# Reshaping a nanobody against an integrase

The binder covers a surface of helices and adjoining loops, where aromatic and aliphatic side chains lie among charged ones. The target is an integrase from Pseudomonadota, possibly a single domain of it, and the binder is a nanobody. All structures and binding effects here come from computation, not measurement, and may be mistaken.

Target sequence: MIRFGPHIRLTRRETERFKLITDLEPVGIRTLADLDAYIAQCKAHYWGVSRDTQFLHWLIDREYQKCRSAA

Starting nanobody: EVQLVESGGGLVQPGRSLTLSCAASGFTVSLYAMGWYRQAPGKQRELVAAIFQEYPWYADSVKGRFTISRDNAKNSIYLQMNSLRPEDTALYYCAKFRGIHGYDDYGNFADYWGQGTQVTVSS

Predicted structure:
């Protein structure tokens, strides 16, 4: 992700990967708080304890960490 | 048409190893999440390992014993199963995920899977 002081912007690749993983496009992501809210929204949308849900939540967390590291 | 063809199952003794293979056609495996499910007699089908790009994932019951991998040139995924136990006895399915989404615990996010390959671990 790209940083401008307190603000952020997801790259096109990062946006596409989140949409591919969650089927929920990240829109209006301008701060880390916006990104954290999007992550929480995805996990609330895909609630449950099945192994498939565990894998999905794990993938979301990996993408989030990758975005944070690329800054 | 999407096809998934599993192979490499068999009867083995506890503690031995097997490698399962899944040849895919009709789509590019590197663009999707792919997984291995298993179904033991009288039990529900369960995800045991999955891979999306650089991210392998394992259920706790197989972590450290099973390794999922992908060969993009052969459009295939593999499951290396080491230290096999009788509780690993099941029909193993290769699966393609549509987009890794769902609201609840219906068991699968997969939209395609093969006919399965039998793994039997018995002394």
């Amino acid at each position: 992700m790209i940083r401008f002081g307190p603000h952020i912007r997801l790259t096109r690749r990062e946006t596409e990967r989140f949409k591919l993983i969650t089927d929920l496009e990240p829109v209006g992501i301008r701060t880390l708080a916006d990104l954290d809210a999007y992550i929480a929204q995805c996990k609330a949308h895909y609630w449950g304890v099945s192994r498939d849900t565990q894998f999905l939540h794990w993938l979301i967390d990996r993408e989030y960490q990758k975005c944070r590291s690329a800054a | 048409e999407v096809q998934l063809v599993e192979s490499g199952g068999g009867l083995v003794q506890p503690g031995r190893s097997l490698t399962l293979s899944c040849a895919a056609s009709g789509f590019t495996v590197s663009l999707y999440a792919m997984g291995w499910y298993r179904q033991a007699p009288g039990k529900q089908r369960e995800l045991v390992a999955a891979i999306f790009q650089e991210y392998p994932w394992y259920a706790d019951s197989v972590k450290g014993r099973f390794t999922i991998s992908r060969d993009n040139a052969k459009n295939s995924i593999y499951l290396q199963m080491n230290s096999l136990r009788p509780e690993d006895t099941a029909l193993y399915y290769c699966a393609k995920f549509r987009g890794i989404h769902g609201y609840d615990d219906y068991g699968n996010f997969a939209d395609y899977w093969g006919q399965g390959t039998q793994v039997t671990v018995s002394s």

Numbering runs sequentially along each chain, without an antibody scheme. Mutations always belong to the binder, and each mutant is built from and compared with the template, the best design so far.

## 1. Y55V+P56R

Both positions lie in CDR2, with unknown contacts because the starting nanobody cannot be placed reliably. Is this mutant predicted to bind more tightly?

No, predicted binding is weaker. The mutant also lacks a dependable pose, so contacts cannot explain why.

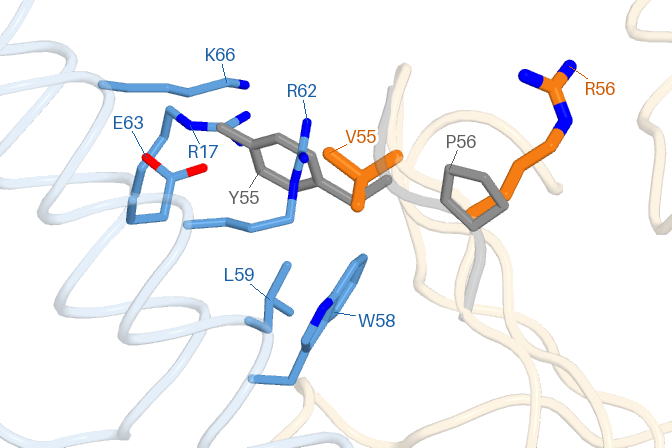
Y55V+P56R near target Arg17, Trp58, Arg62 and Lys66, with old side chains gray, new ones orange and target residues blue. These views use one predicted model apiece and draw its polar contacts as dashes; the discussion ignores those that don't recur across predictions.

## 2. F52D+I100G+Y106D+F109L

These mutations change one CDR2 and three CDR3 residues of the still unplaced template. Do they weaken or strengthen the modelled association?

They strengthen it, and this mutant becomes the template. In the pose that emerges, binder Asp52 forms salt bridges with target Arg17 and Arg62, while binder Leu109 rests against target Asp52 and Leu56. Binder Gly100 and Asp106 make little or no contact. No single mutation can be credited.

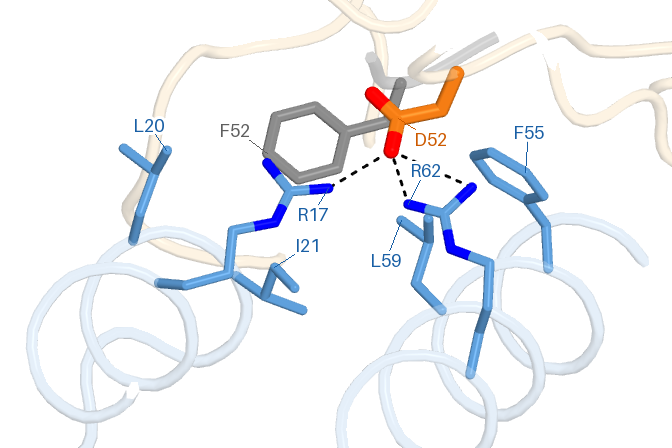
F52D near target Arg17, Leu59 and Arg62.

## 3. W57E

Trp57 in CDR2 lies against target Phe55 and Trp58. Would W57E be a gain or a loss for binding?

A large predicted loss, leaving no reliable pose. Glutamate probably cannot replace a broad ring against this aromatic patch.

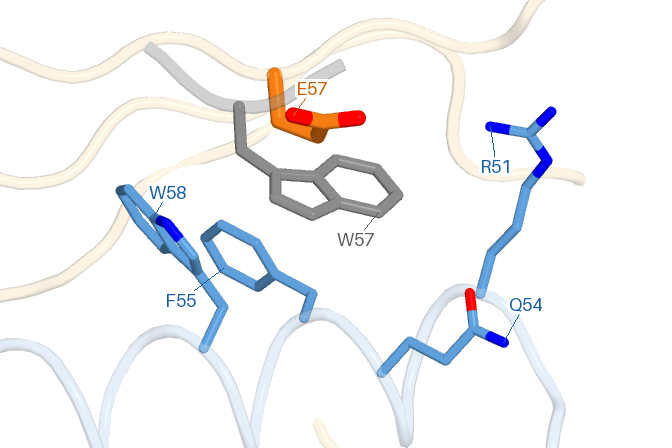
W57E near target Phe55 and Trp58.

## 4. D52Y

Asp52 in CDR2 pairs with target Arg17 and Arg62 and touches target Leu59. Would D52Y make the binder better?

Probably not; it looks far worse. The binder can no longer be placed with confidence, plausibly because tyrosine offers the arginines no negative charge.

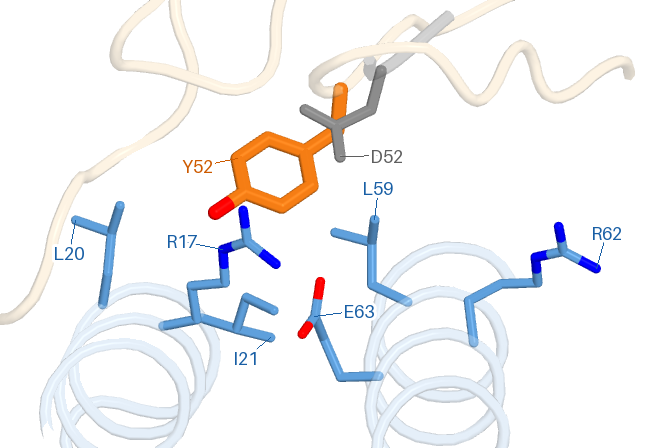
D52Y near target Arg17, Leu59 and Arg62.

## 5. A33L

Ala33 in CDR1 touches target Phe55. Does A33L push the predicted affinity up or down?

Down. Leucine meets target Leu59 instead, and CDR2 loses contacts with target Trp58 and Arg62. The extra bulk may nudge that neighboring loop away.

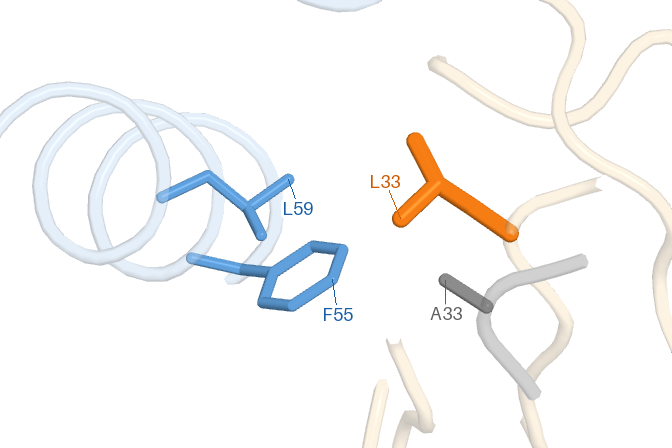
A33L near target Phe55 and Leu59.

## 6. Y55D

Tyr55 in CDR2 leans on target Trp58 and Arg62. Is the Y55D mutant expected to bind more tightly than the template?

Yes, tighter binding is predicted, and Y55D is kept. Aspartate retains both contacts and adds salt bridges to target Arg62 and Lys66, suggesting that this basic edge prefers an acidic partner.

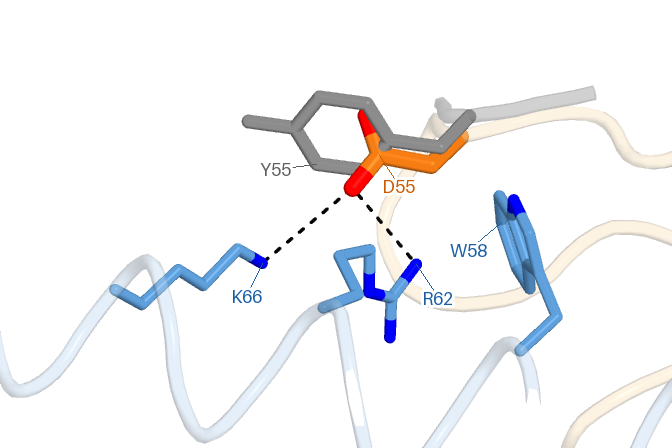
Y55D near target Trp58, Arg62 and Lys66.

## 7. D52F

Binder Asp52 still pairs with target Arg17 and Arg62. Does D52F weaken or strengthen the computed association?

It weakens it. Phenylalanine finds target Leu20, Ile21 and Leu59, but the salt bridges vanish and the pose shifts. As with tyrosine, a ring seems a poor exchange for the charge.

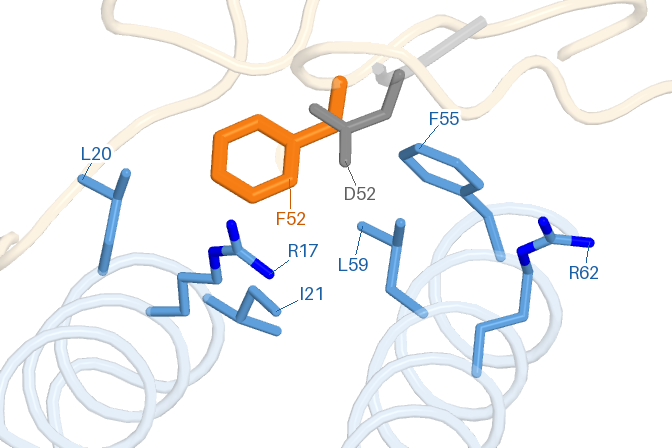
D52F near target Arg17, Leu20, Ile21, Leu59 and Arg62.

## 8. Y103R

Tyr103 in CDR3 rests on target Tyr46 and hydrogen-bonds to target Thr53. Would Y103R be a gain or a loss?

A predicted gain, giving a new template. Arginine holds no steady contact itself, but binder residues 100, 101 and 102 gain backbone hydrogen bonds to target Ile21, Tyr46 and His45, respectively. The benefit may come from letting the loop settle differently.

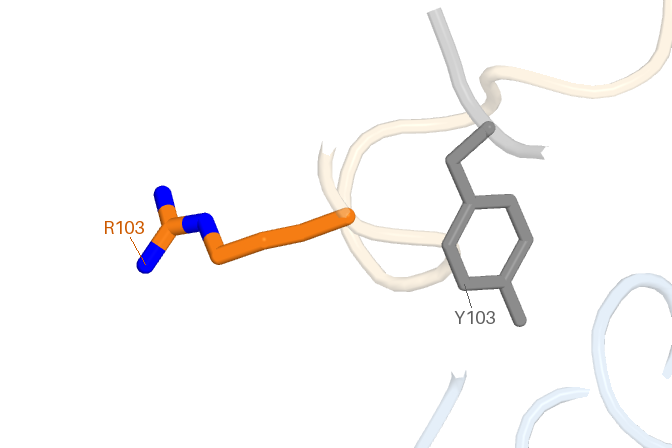
Y103R, with the old binder laid onto the new pose and no target residue close enough to draw.

## 9. Y32M+W57Y+F97L+G107H

Binder Tyr32 (CDR1) grazes target Leu20, and binder Gly107 (CDR3) grazes target Asp52. Binder Trp57 and Phe97 (CDR3) meet target Phe55, with the tryptophan also reaching target Trp58. Would changing all four improve the binder?

Probably not; it looks worse. The smaller residues at 57 and 97 keep their partners and His107 stays marginal, but Met32 has no lasting contact and binder Ala33 leaves target Phe55. Looser packing is possible, though the mutations cannot be separated.

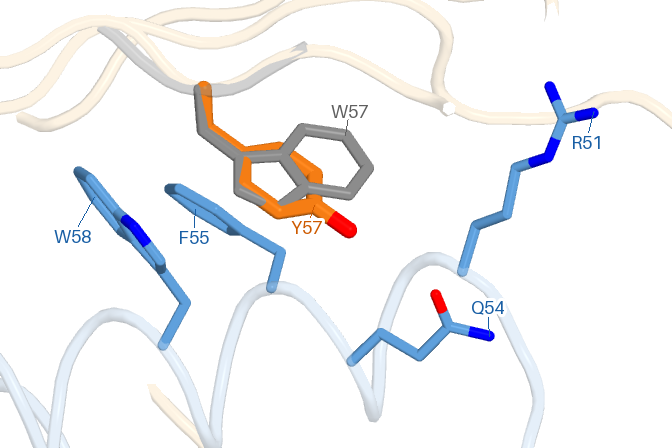
W57Y near target Phe55 and Trp58.

## 10. H101Y

His101 in CDR3 bonds to target Tyr46 through its backbone. Does H101Y move the expected affinity up or down?

Down. The hydrogen bond survives, and binder Leu47 even gains contact with target Arg51, so the contacts leave this decline unexplained.

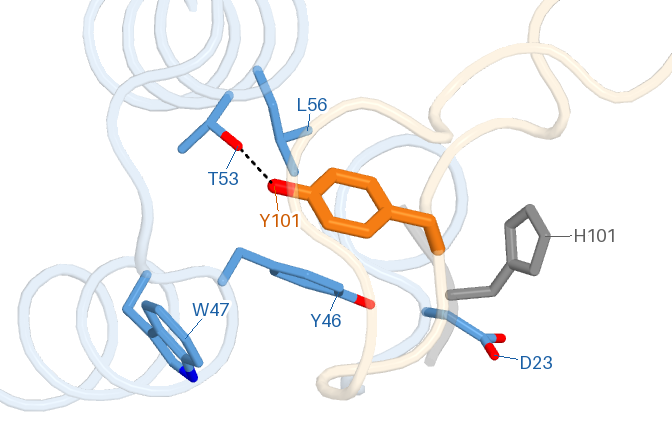
H101Y near target Asp23, Tyr46 and Trp47.

## 11. D55L

Binder Asp55 touches target Trp58 and pairs with target Arg62 and Lys66. Does D55L bind more tightly in the model?

No, predicted binding is much weaker. Leucine still lies against target Trp58 and Arg62, and contacts appear elsewhere, but the salt bridges are gone. Charge is probably what makes aspartate valuable here.

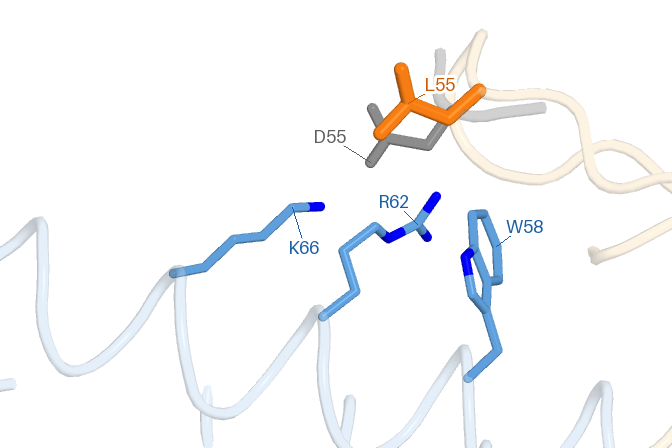
D55L near target Trp58, Arg62 and Lys66.

## 12. A33W

Binder Ala33 offers only a methyl side chain to target Phe55. Does A33W weaken or strengthen the modelled association?

It weakens it greatly. Tryptophan reaches target Ile21, Phe55 and Leu59, but binder Asp55 loses its salt bridge to target Lys66, and binder Gly100 its bond to target Ile21. As with leucine, bulk apparently disturbs the neighboring loops.

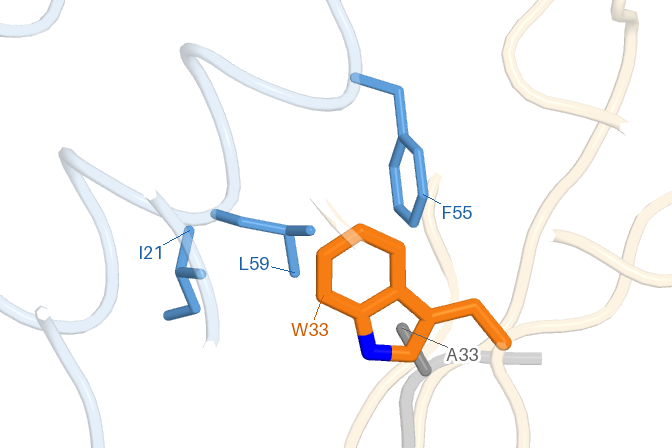
A33W near target Ile21, Phe55 and Leu59.

## 13. F97W+G102N

In CDR3, Phe97 touches target Phe55, and the Gly102 backbone bonds to target His45. Would this pair of mutations be a gain or a loss?

A predicted gain, and both are carried forward. Binder Trp97 spans target Phe55, Leu56 and Leu59 and hydrogen-bonds to target Asp52, while binder Asn102 has no stable contact. The larger ring with its NH donor is the likelier contributor, though it is not tested alone.

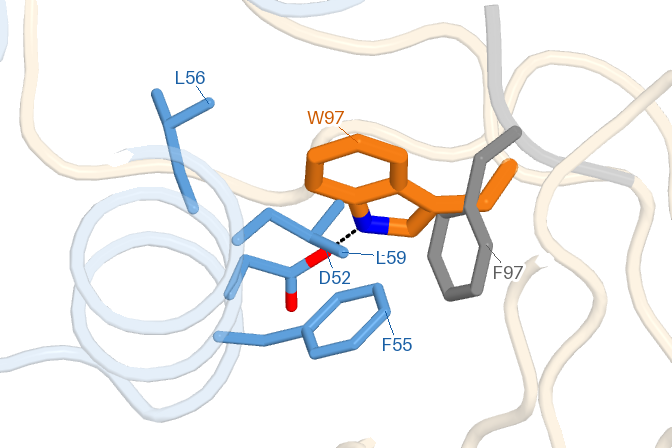
F97W near target Asp52, Phe55, Leu56 and Leu59.

## 14. A50E

Ala50 in CDR2 sits against target Phe55. Would A50E make a better binder?

Probably not; it looks much worse, and no trustworthy pose remains. A longer, charged side chain is presumably hard to bury against that ring.

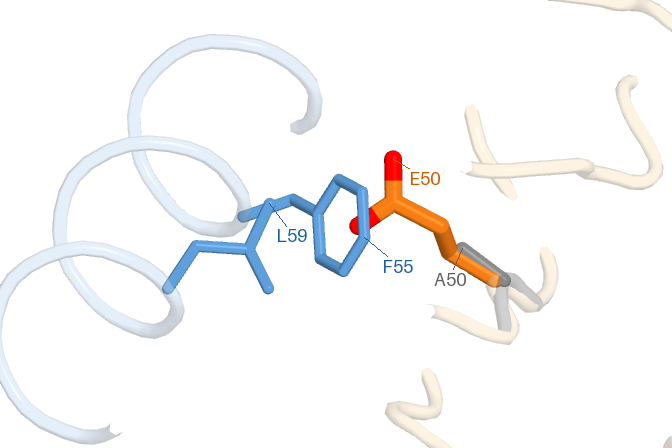
A50E near target Phe55 and Leu59, with the mutant laid onto the earlier design's pose.

## 15. G107S

Gly107 in CDR3 only brushes target Ser50 and Asp52. Does G107S push the computed affinity up or down?

Neither direction, it seems, and the template stays. Serine brushes the same residues, suggesting room for a small side chain but little to gain.

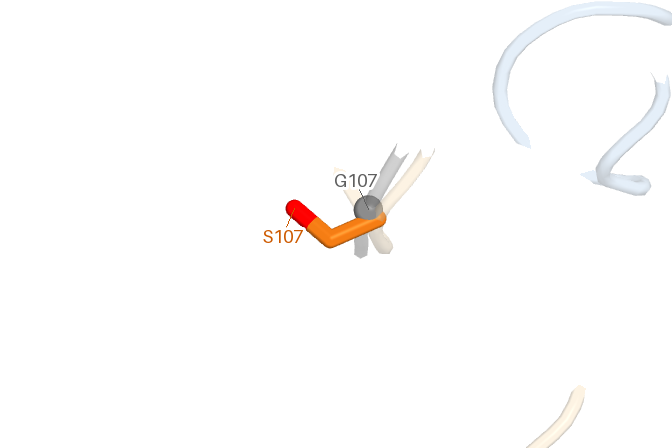
G107S, with no target residue close enough to draw.

## 16. R103F

In the current template, binder Arg103 lies against target Tyr46. Should the R103F mutant bind more tightly?

No, modelled binding is far weaker. Phenylalanine finds no steady partner, binder Trp97 loses its hydrogen bond, and binder Asp106 loses packing against target Trp47 and Gly48. Arginine again appears to support the arrangement of CDR3.

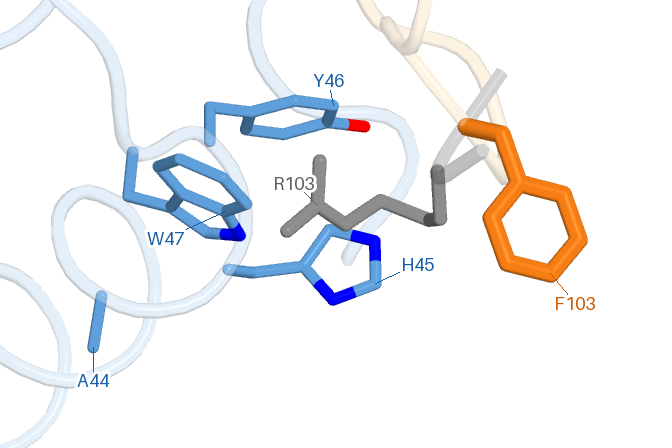
R103F near target His45, Tyr46 and Trp47.

## 17. G100L

Gly100 in CDR3 bonds to target Ile21, backbone to backbone. Does G100L weaken or strengthen the predicted association?

It weakens it sharply. Leucine merely skims target Asp23, and the hydrogen bonds from binder positions 97, 100 and 101 disappear. The loop may need glycine's small size or backbone freedom.

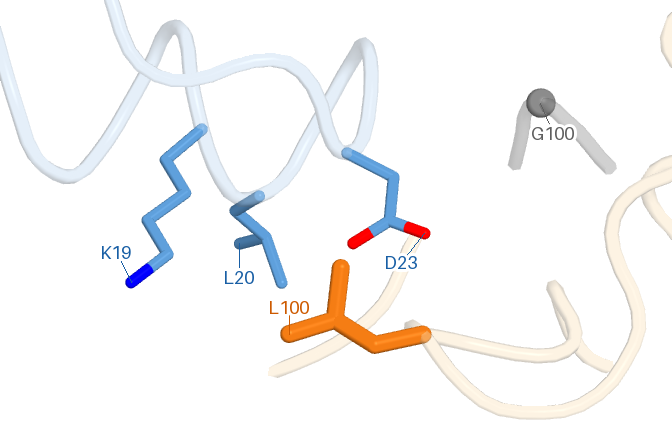
G100L near target Lys19, Leu20 and Asp23, with the old binder laid onto the new pose.

## 18. P56T+R103Y

Pro56 in CDR2 scarcely reaches target Trp58, while binder Arg103 contacts target Tyr46. Would these mutations be a gain or a loss?

A large computed loss. Threonine remains marginal, and tyrosine keeps the Tyr46 contact while hydrogen-bonding to target Gly48 and Thr53, yet packing against target Arg51 and Arg62 is reduced. This fits the earlier preference for arginine, although removing proline may also matter.

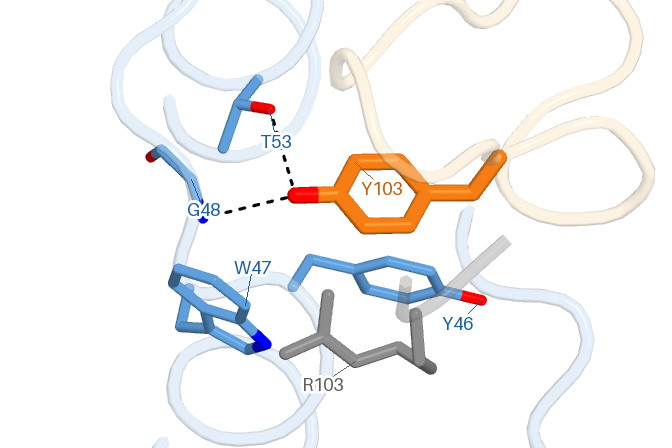
R103Y near target Tyr46, Gly48 and Thr53, with the old binder laid onto the new pose.

## 19. R103L+D106E

Binder Arg103 touches target Tyr46, and binder Asp106 nestles against the same target loop, hydrogen-bonding to target Val49, Ser50 and Thr53. Would these mutations improve the binder?

Probably not; it looks far worse. Leucine makes only glancing contact, glutamate holds none, and binder Trp97 loses its hydrogen bond. Glutamate may be too long for this niche, but losing arginine could also account for the decline.

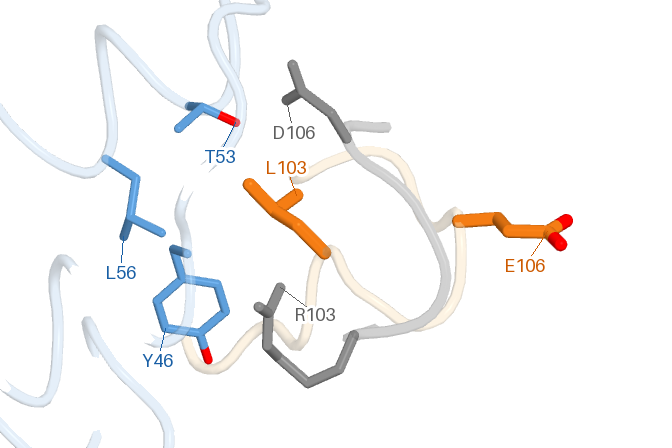
R103L+D106E near target Tyr46, Thr53 and Leu56, with the old binder laid onto the new pose.

## What the predictions favor

The best design is mutant 13, which carries F52D+Y55D+F97W+I100G+G102N+Y103R+Y106D+F109L relative to the start. It is predicted to be far better than the starting nanobody, with a confidently modelled interface.

Final sequence: EVQLVESGGGLVQPGRSLTLSCAASGFTVSLYAMGWYRQAPGKQRELVAAIDQEDPWYADSVKGRFTISRDNAKNSIYLQMNSLRPEDTALYYCAKWRGGHNRDDDGNLADYWGQGTQVTVSS

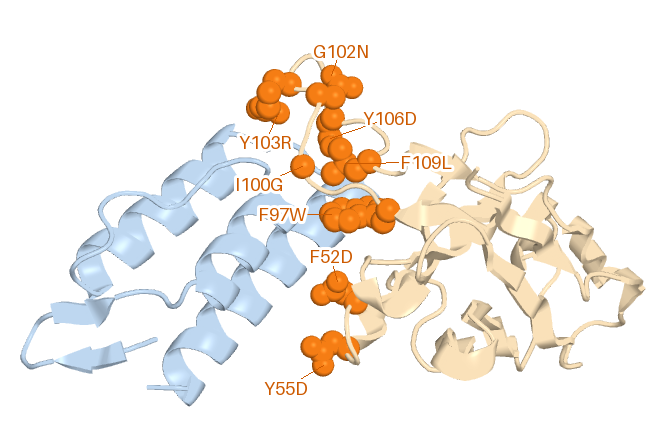
The final complex, with the target pale blue, the binder pale orange and side chains that differ from the start as orange spheres.

The predictions favor a hydrophobic center around target Phe55, with large aromatics at binder positions 57 and 97, small alanines at 33 and 50, and binder Leu109 against neighboring target Leu56. Beside it, they favor acids: binder Asp52 facing target Arg17, and binder Asp55 facing target Arg62 and Lys66.

In CDR3, they favor glycine at 100 and arginine at 103, apparently for loop shape, and probably aspartate at 106 to bond around target Ser50. The framework also takes part, though untested by mutation: binder Tyr37 meets target Asp52, and binder Glu46, Leu47 and Ser61 meet target Arg51.

The predictions argue against bulk at binder positions 33 and 100, acids at 50 and 57, and hydrophobic replacements for the charges at 52, 55 and 103, even when the new side chain adds contacts of its own.